Mutations at the interface of a nanobody with a Nocardioidaceae polyketide cyclase

A methionine on a helix is the most distinctive residue of this site on the target, a polyketide cyclase from Nocardioidaceae. The site also holds hydrophobic valines and leucines, several acidic residues, and loops with backbone groups available for hydrogen bonding. The binder is a nanobody (VHH). All structures and binding effects described here are computed, and none has been measured.

Target sequence: MSFEYEHTVTTTATPGDVWALWSNVGCWHRWDPAVDQVAIEGHFGEGAAGTLVLTSGVEAPFILEIVEPCARYLDRVTLGDLVVRIDHQVKETAEGSEITVRTTIEGPAAEEVGPMVTADTPRALETLVAMAEKRP

Starting binder sequence: EVQLLESGGGEVQPGGSLRLSCAASGFAVSDVNMHWYRQAPGKQREWVSTIFPIGYLVYAESVKGRFTISRDNAKNTLYLQMSSLRAEDTAVYYCARPDEYVKGGHVWGQGTLVTVKP

Modelled complex:
Amino acid sequence: MSFEYEHTVTTTATPGDVWALWSNVGCWHRWDPAVDQVAIEGHFGEGAAGTLVLTSGVEAPFILEIVEPCARYLDRVTLGDLVVRIDHQVKETAEGSEITVRTTIEGPAAEEVGPMVTADTPRALETLVAMAEKRP
Amino acid sequence: EVQLLESGGGEVQPGGSLRLSCAASGFAVSDVNMHWYRQAPGKQREWVSTIFPIGYLVYAESVKGRFTISRDNAKNTLYLQMSSLRAEDTAVYYCARPDEYVKGGHVWGQGTLVTVKP
Repeated sequence: MSFEYEHTVTTTATPGDVWALWSNVGCWHRWDPAVDQVAIEGHFGEGAAGTLVLTSGVEAPFILEIVEPCARYLDRVTLGDLVVRIDHQVKETAEGSEITVRTTIEGPAAEEVGPMVTADTPRALETLVAMAEKRP
Repeated sequence: EVQLLESGGGEVQPGGSLRLSCAASGFAVSDVNMHWYRQAPGKQREWVSTIFPIGYLVYAESVKGRFTISRDNAKNTLYLQMSSLRAEDTAVYYCARPDEYVKGGHVWGQGTLVTVKP
């Protein structure tokens, strides 16, 4: 079973400004309402493993499957029997950047859990943009 | 007023079983995420399991296949069925729900002690 979701926003911030927020996992809780705490082993790079402590109370392991500085990262999160892949992309535009987050969920109950997991994505990106636009 | 009251803890031999209960009041257990946490002596409290309002169940890797979370909505009660217990399962077990007003915060019960004797 699978579930797919995508949300796109624009910002006057640069891809580098967005990347500074994405690559600092200690700050994820500030823009992502689903995140309470994040721990990662080592640096923010491909293959790095970590744990998300979610505001829902759930603790979920994750792995960074793709890391392309100033452009893209994809984390694979394990949620019970579900595999959640959250693909974050930023690209430069004439007025700043365009950010797209694509979430793919595979496994039993993916269609039932998907709306719950992705409900906060628009608000998360709105906050991320506001924070990126305030950077010097 | 939100209250959570755990019971069912006790002493058990390795390989044994226990069922923990958490009687809830002031809210419906079916409306929110309900959690079990545990705290072993000298360690930080750790997440054990969650049941979501839609009934989806998740478990910490250390208990998967041995523990089962469930709820009885008519009795407004959360359960944790524990089997194949090991010495490392010795802990105070807490029932919890998310706090409505504090991000990342929880409303906790007082806990029930589970001791797995060597």

Numbering runs sequentially along each chain, without an antibody scheme. In the starting model, CDR2 of the binder covers the hydrophobic residues: F52 lies against target V58 and M116, I54 against target E112 and V113, and Y56 against target L79, L82 and V113. Binder H35 and Y37 hydrogen-bond to the backbone of target S56 and G57, respectively, while K103 in CDR3 bonds to that of target H29, D32 and V35. Each variant is made from and compared with the baseline, the best design so far. All mutations are on the binder.

1. Here N33→D/Y56→D lowers predicted binding. In the baseline, N33 of CDR1 only grazes target S56, whereas binder Y56 combines its hydrophobic contacts with hydrogen bonds to the backbone of target L79 and D81. The variant cannot be placed reliably on the target. A short, charged aspartate is probably a poor substitute for a ring among leucines, although the effects of the two mutations cannot be separated. The starting design remains the baseline.

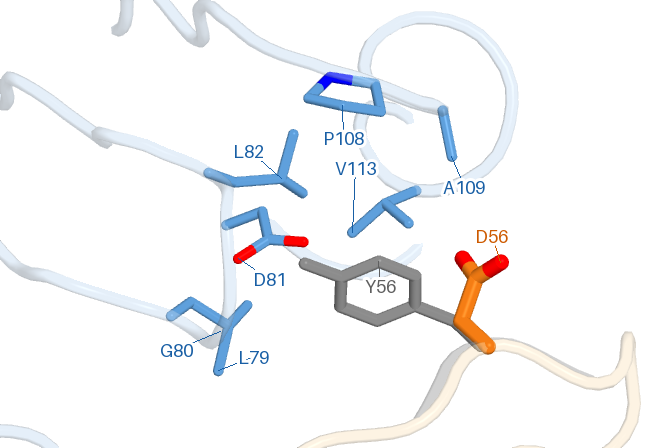
Y56→D is laid onto the earlier pose, with the old side chain in gray, the new one in orange, and target residues including L79, D81, L82 and V113 in blue. Only one of the repeated predictions is pictured each time, with dashes for its possible hydrogen bonds; the text follows the consensus of the predictions, so the two can differ.

2. The variant carries T50→I/Y56→K, and its predicted affinity decreases relative to the baseline. Binder T50, in CDR2, originally rests against target V58, and the new contacts are uncertain for lack of a dependable model. Lysine has a long aliphatic stem but offers no flat ring to target L79, L82 and V113. That may explain the loss, though the larger isoleucine could also contribute. Neither mutation is kept.

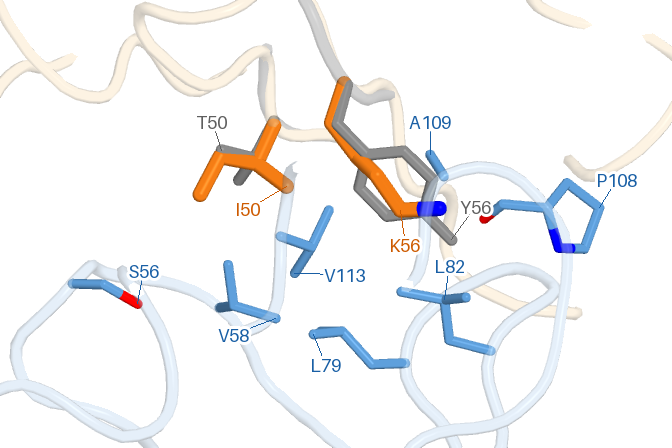
T50→I/Y56→K is superimposed on the earlier pose beside target V58, L79, L82 and V113.

3. The binder is altered by F52→P/I54→L, and its modelled grip on the target loosens. The original pair covers target V58, E112, V113 and M116, while the variant finds no well-defined position. Proline removes an aromatic ring and constrains the CDR2 backbone, and leucine moves the branch point of its side chain. Either could disturb the fit, and both are discarded.

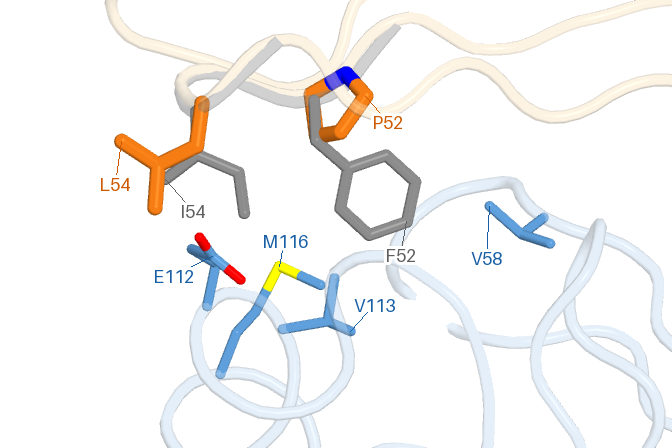
F52→P/I54→L is overlaid on the earlier pose with target V58, E112, V113 and M116.

4. Here F52→L alone reduces predicted binding. Leucine preserves hydrophobic character, yet the resulting complex is too uncertain for its contacts to be read. The inference is that target V58 and M116 are better served by the size and flat face of phenylalanine than by a smaller, branched group. The baseline keeps F52.

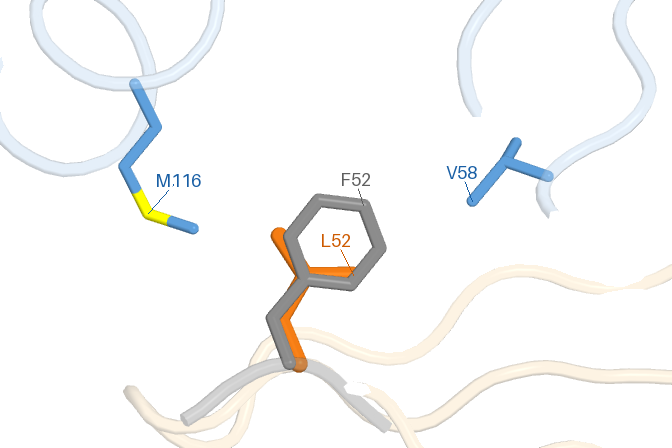
F52→L is shown with target V58 and M116.

5. With Y56→V on the binder, computed affinity falls below the baseline, and no trustworthy pose emerges. Valine has no polar side-chain group and is probably too short to span target L79, L82 and V113 as tyrosine does. This single mutation shows that replacing the tyrosine can be costly without any accompanying change. The baseline is unchanged.

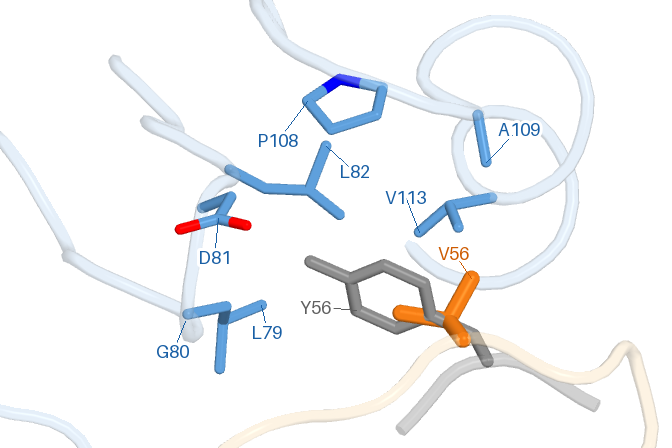
Y56→V is shown among target L79, D81, L82, A109 and V113.

6. The binder is altered by L57→I/G104→S, and its predicted grip tightens. In CDR3, G104 only brushes target D36 and T55, whereas the new serine sits against D36 and hydrogen-bonds to it. A small hydroxyl group is a natural partner for a carboxylate. Binder position 57, in CDR2, has no consistent target contact as either leucine or isoleucine. The new bond is the visible difference, but this pair alone cannot show which mutation matters. Both enter the baseline.

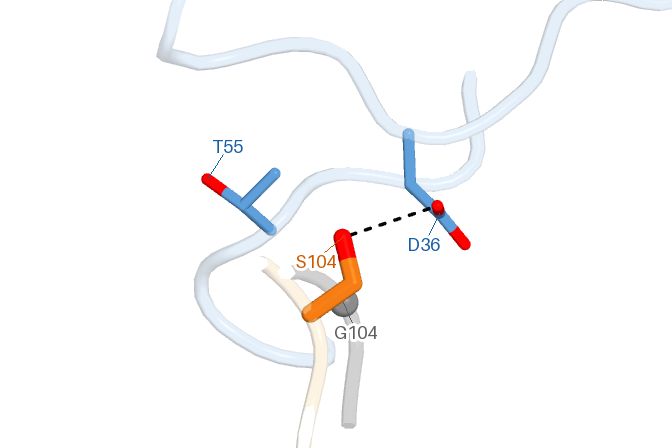
G104→S is shown beside target D36 and T55.

7. Here S104→I weakens predicted binding. Isoleucine lacks the hydroxyl that pairs with target D36, and the variant has no reliable bound arrangement. It also brings a bulky, nonpolar group to a polar spot beside target D36 and T55, so crowding is a plausible cause, quite apart from the missing bond. The baseline retains serine.

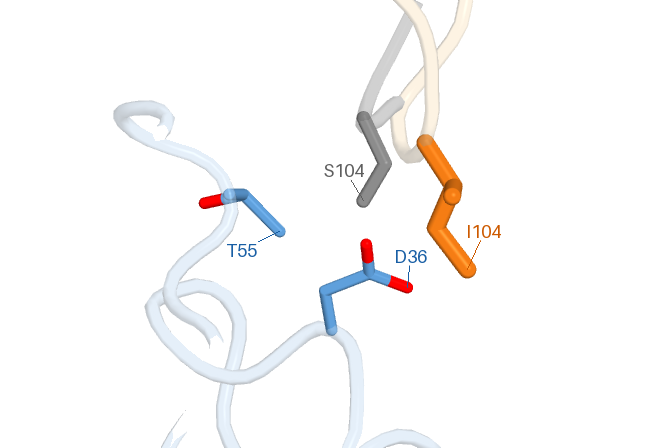
S104→I is shown next to target D36 and T55.

8. The variant carries the reversion S104→G, and its predicted affinity roughly matches the baseline. Glycine gives up the hydrogen bond and again makes only glancing contact with target D36 and T55. The bond therefore seems dispensable, which points to bulk as the problem with isoleucine. This variant differs from the start only by L57→I, so that mutation may underlie the earlier gain, although no contact explains how. The baseline still carries I57 and S104.

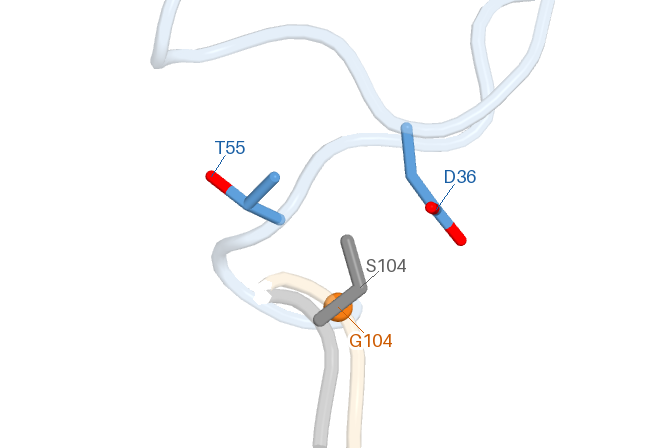
S104→G is shown with target D36 and T55.

9. The binder is altered by F52→A, and its modelled hold loosens greatly. The ring that lies against target V58 and M116 is removed, leaving a methyl group, and the binder can no longer be positioned with confidence. The truncation probably opens a gap in the hydrophobic part of the interface, in line with the loss seen for leucine. The mutation is dropped.

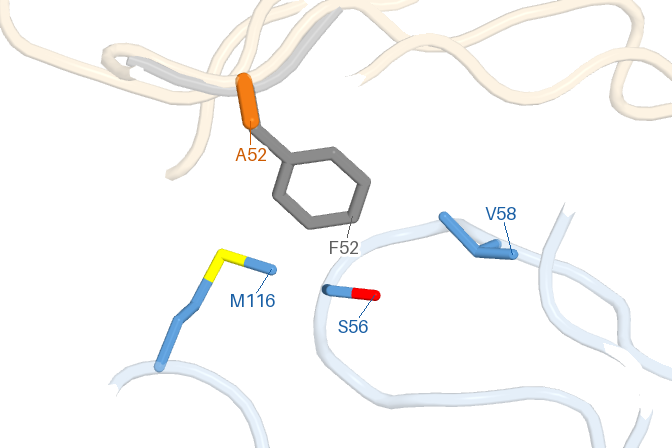
F52→A is laid onto the earlier pose near target S56, V58 and M116.

10. Here I54→L/Y56→A sharply lowers predicted binding. In the current baseline, binder I54 touches target V113, while Y56 contacts target L79, L82, A109 and V113 and bonds to the backbone of L79 and D81. The variant yields no credible pose. Alanine could cover little of this surface, and variant 5 makes the missing tyrosine the likelier cause, although a contribution from I54→L cannot be excluded. Neither is carried forward.

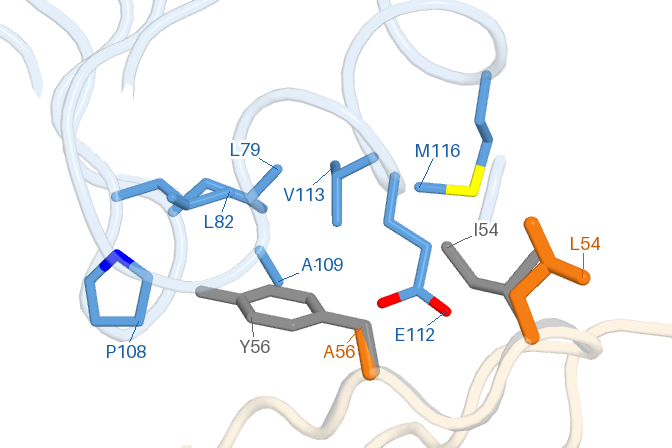
I54→L/Y56→A is overlaid on the earlier pose among target L79, L82, A109, E112, V113 and M116.

11. With F52→H on the binder, expected affinity drops far below the baseline, and the binding geometry is unresolved. Histidine keeps a flat aromatic ring, but one that is smaller and much more polar. Its nitrogens would find little to hydrogen-bond with in the side chains of target V58 and M116, suggesting that this position needs hydrophobicity as well as ring shape. F52 stays.

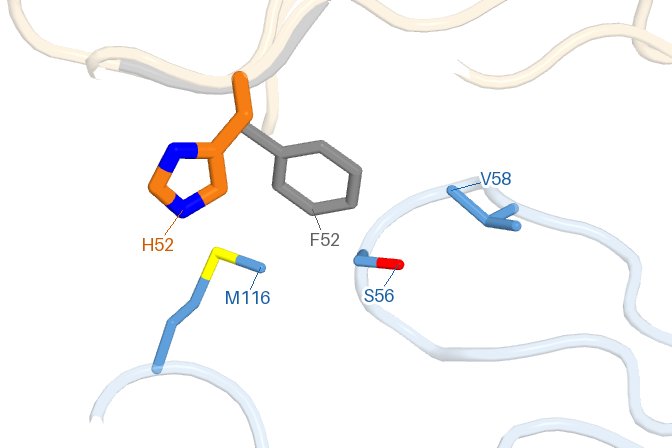
F52→H is superimposed on the earlier pose with target S56, V58 and M116.

12. The binder is altered by F52→L, now in the presence of I57 and S104, and its predicted grip loosens greatly. As in variant 4, no dependable arrangement replaces the contacts of phenylalanine with target V58 and M116. The same direction of change in two backgrounds strengthens the inference that a medium-sized aliphatic group cannot stand in for this ring. The baseline stands.

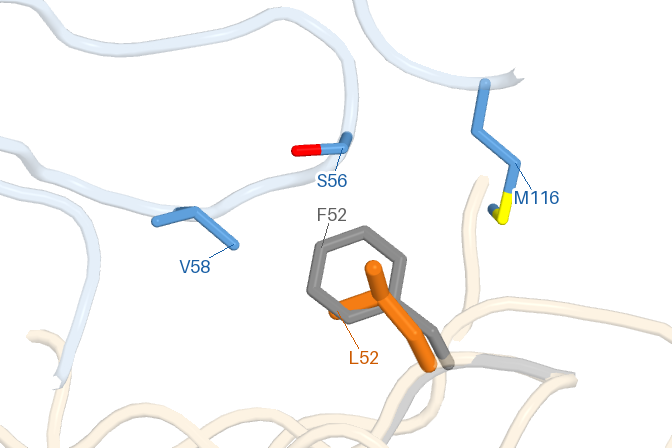
F52→L is shown beside target S56, V58 and M116.

13. Here N33→Y strongly raises predicted binding. In the baseline model, the asparagine hydrogen-bonds to the backbone of target S56. Tyrosine exchanges that bond for packing against target S56, V58 and M116. Further contacts appear in CDR2, where binder F52 reaches target L79, and binder P53 and I54 both meet target M116. The large ring appears to extend the hydrophobic interface into CDR1 and help enclose the methionine, outweighing the lost bond. Y33 joins the baseline.

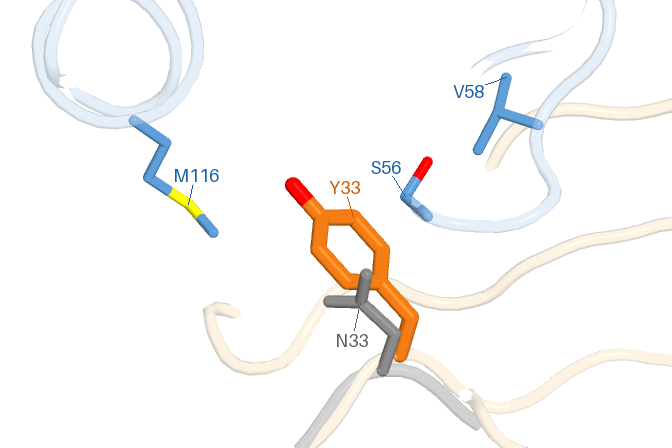
N33→Y is shown with target S56, V58 and M116.

14. The variant carries H35→N, and its computed affinity increases greatly over the baseline. Asparagine at this CDR1 position keeps the hydrogen bond to the backbone of target S56 but loses the contact with target G57. Elsewhere, binder K103 recovers a bond to the backbone of target D32, and binder F52 loses contact with target M116. A smaller polar side chain may make the same bond with less crowding, though the contacts do not fully explain so large a gain. N35 is carried forward.

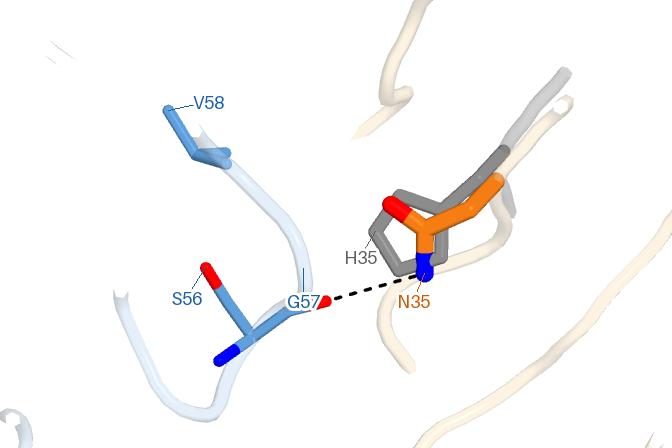
H35→N is shown beside target S56, G57 and V58.

15. The binder is altered by I54→V, and its modelled grip stays about as it was. Valine, one carbon smaller, still touches target E112 and M116 but no longer reaches target V113, which binder F52 now contacts instead. This redistribution may explain why the smaller β-branched residue is tolerated. The baseline keeps I54.

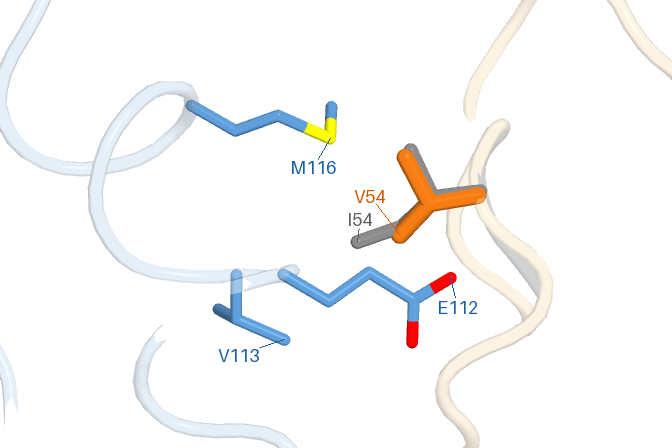
I54→V is shown against target E112, V113 and M116.

16. Here T50→M lowers predicted binding. Threonine contacts target V58, and the longer methionine reaches target S56 as well. Binder F52 meanwhile gains target V113 and M116 but loses target L79. The added bulk may push the phenylalanine out of a more favorable position, so extra contacts need not mean a better fit. T50 is retained.

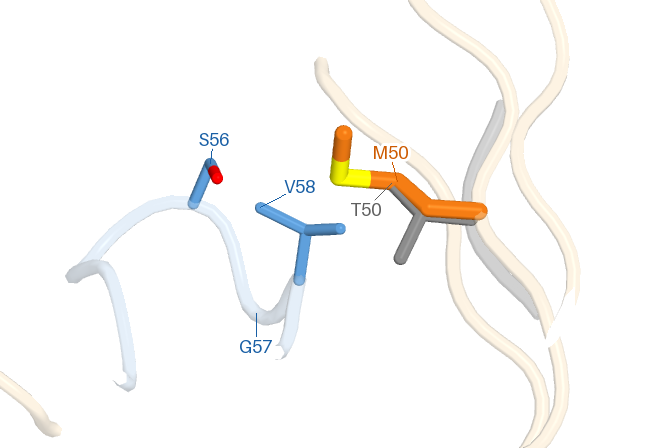
T50→M is shown with target S56, G57 and V58.

17. With F52→R/Y56→L on the binder, predicted affinity falls steeply relative to the baseline. Both original rings lie against target L79. Binder Y56 also covers target L82, A109 and V113 and bonds to the backbone of target L79, D81 and L82. The variant cannot be placed with any certainty. Arginine brings a charge to a hydrophobic surface, and leucine lacks the reach and hydroxyl of tyrosine, so both plausibly contribute. Neither is adopted.

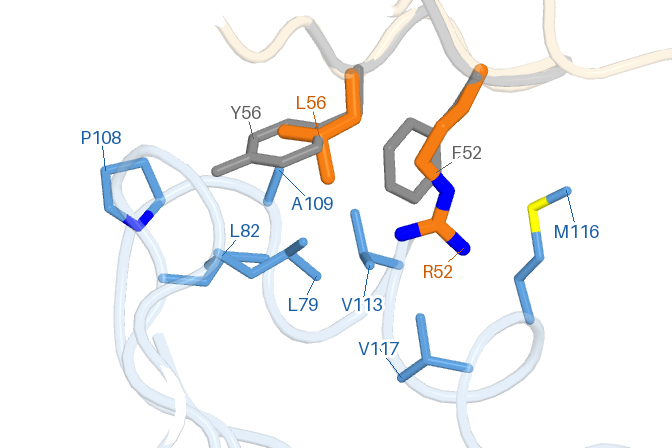
F52→R/Y56→L is laid onto the earlier pose among target L79, L82, A109, V113 and M116.

The best design overall is variant 14, which differs from the start by N33→Y/H35→N/L57→I/G104→S. It is predicted to bind far better than the starting design, and its interface is modelled with confidence.

Final binder sequence: EVQLLESGGGEVQPGGSLRLSCAASGFAVSDVYMNWYRQAPGKQREWVSTIFPIGYIVYAESVKGRFTISRDNAKNTLYLQMSSLRAEDTAVYYCARPDEYVKSGHVWGQGTLVTVKP

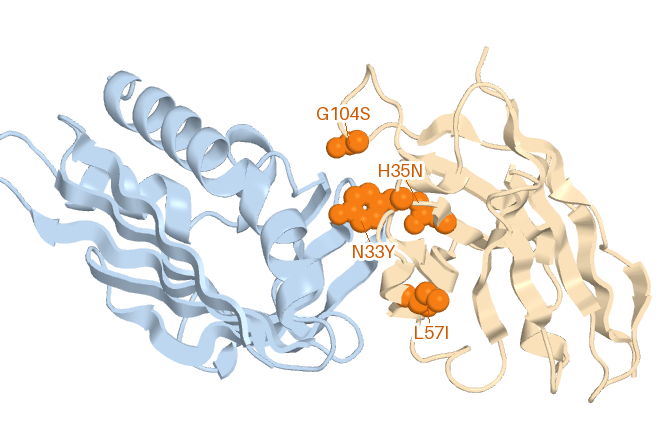
The whole final complex is shown with the target in pale blue, the binder in pale orange, and the side chains that differ from the start as orange spheres.

The predictions favor a binder that covers the hydrophobic surface of this target with large aromatic side chains. Binder Y33 lies against target S56 and M116, F52 meets target L79, and Y56 spans target L79, L82, A109 and V113 while bonding to the nearby backbone. Around these rings, compact residues are preferred: asparagine at binder position 35 to bond with the backbone of target S56, threonine at 50 against target V58, and isoleucine or valine at 54 against target E112 and M116. Binder position 104 accepts serine or glycine, and I57 may help without steadily touching the target. Binder Y37, W47, P53, V58, P98 and K103 also make contacts, but their preferences are untested.

The predictions disfavor smaller or more polar replacements for binder F52, loss of the tyrosine at 56, a long side chain such as methionine at 50, and a bulky nonpolar residue at 104 beside target D36. Charged residues at binder positions 52 and 56 also fare poorly, although they appear only alongside other mutations.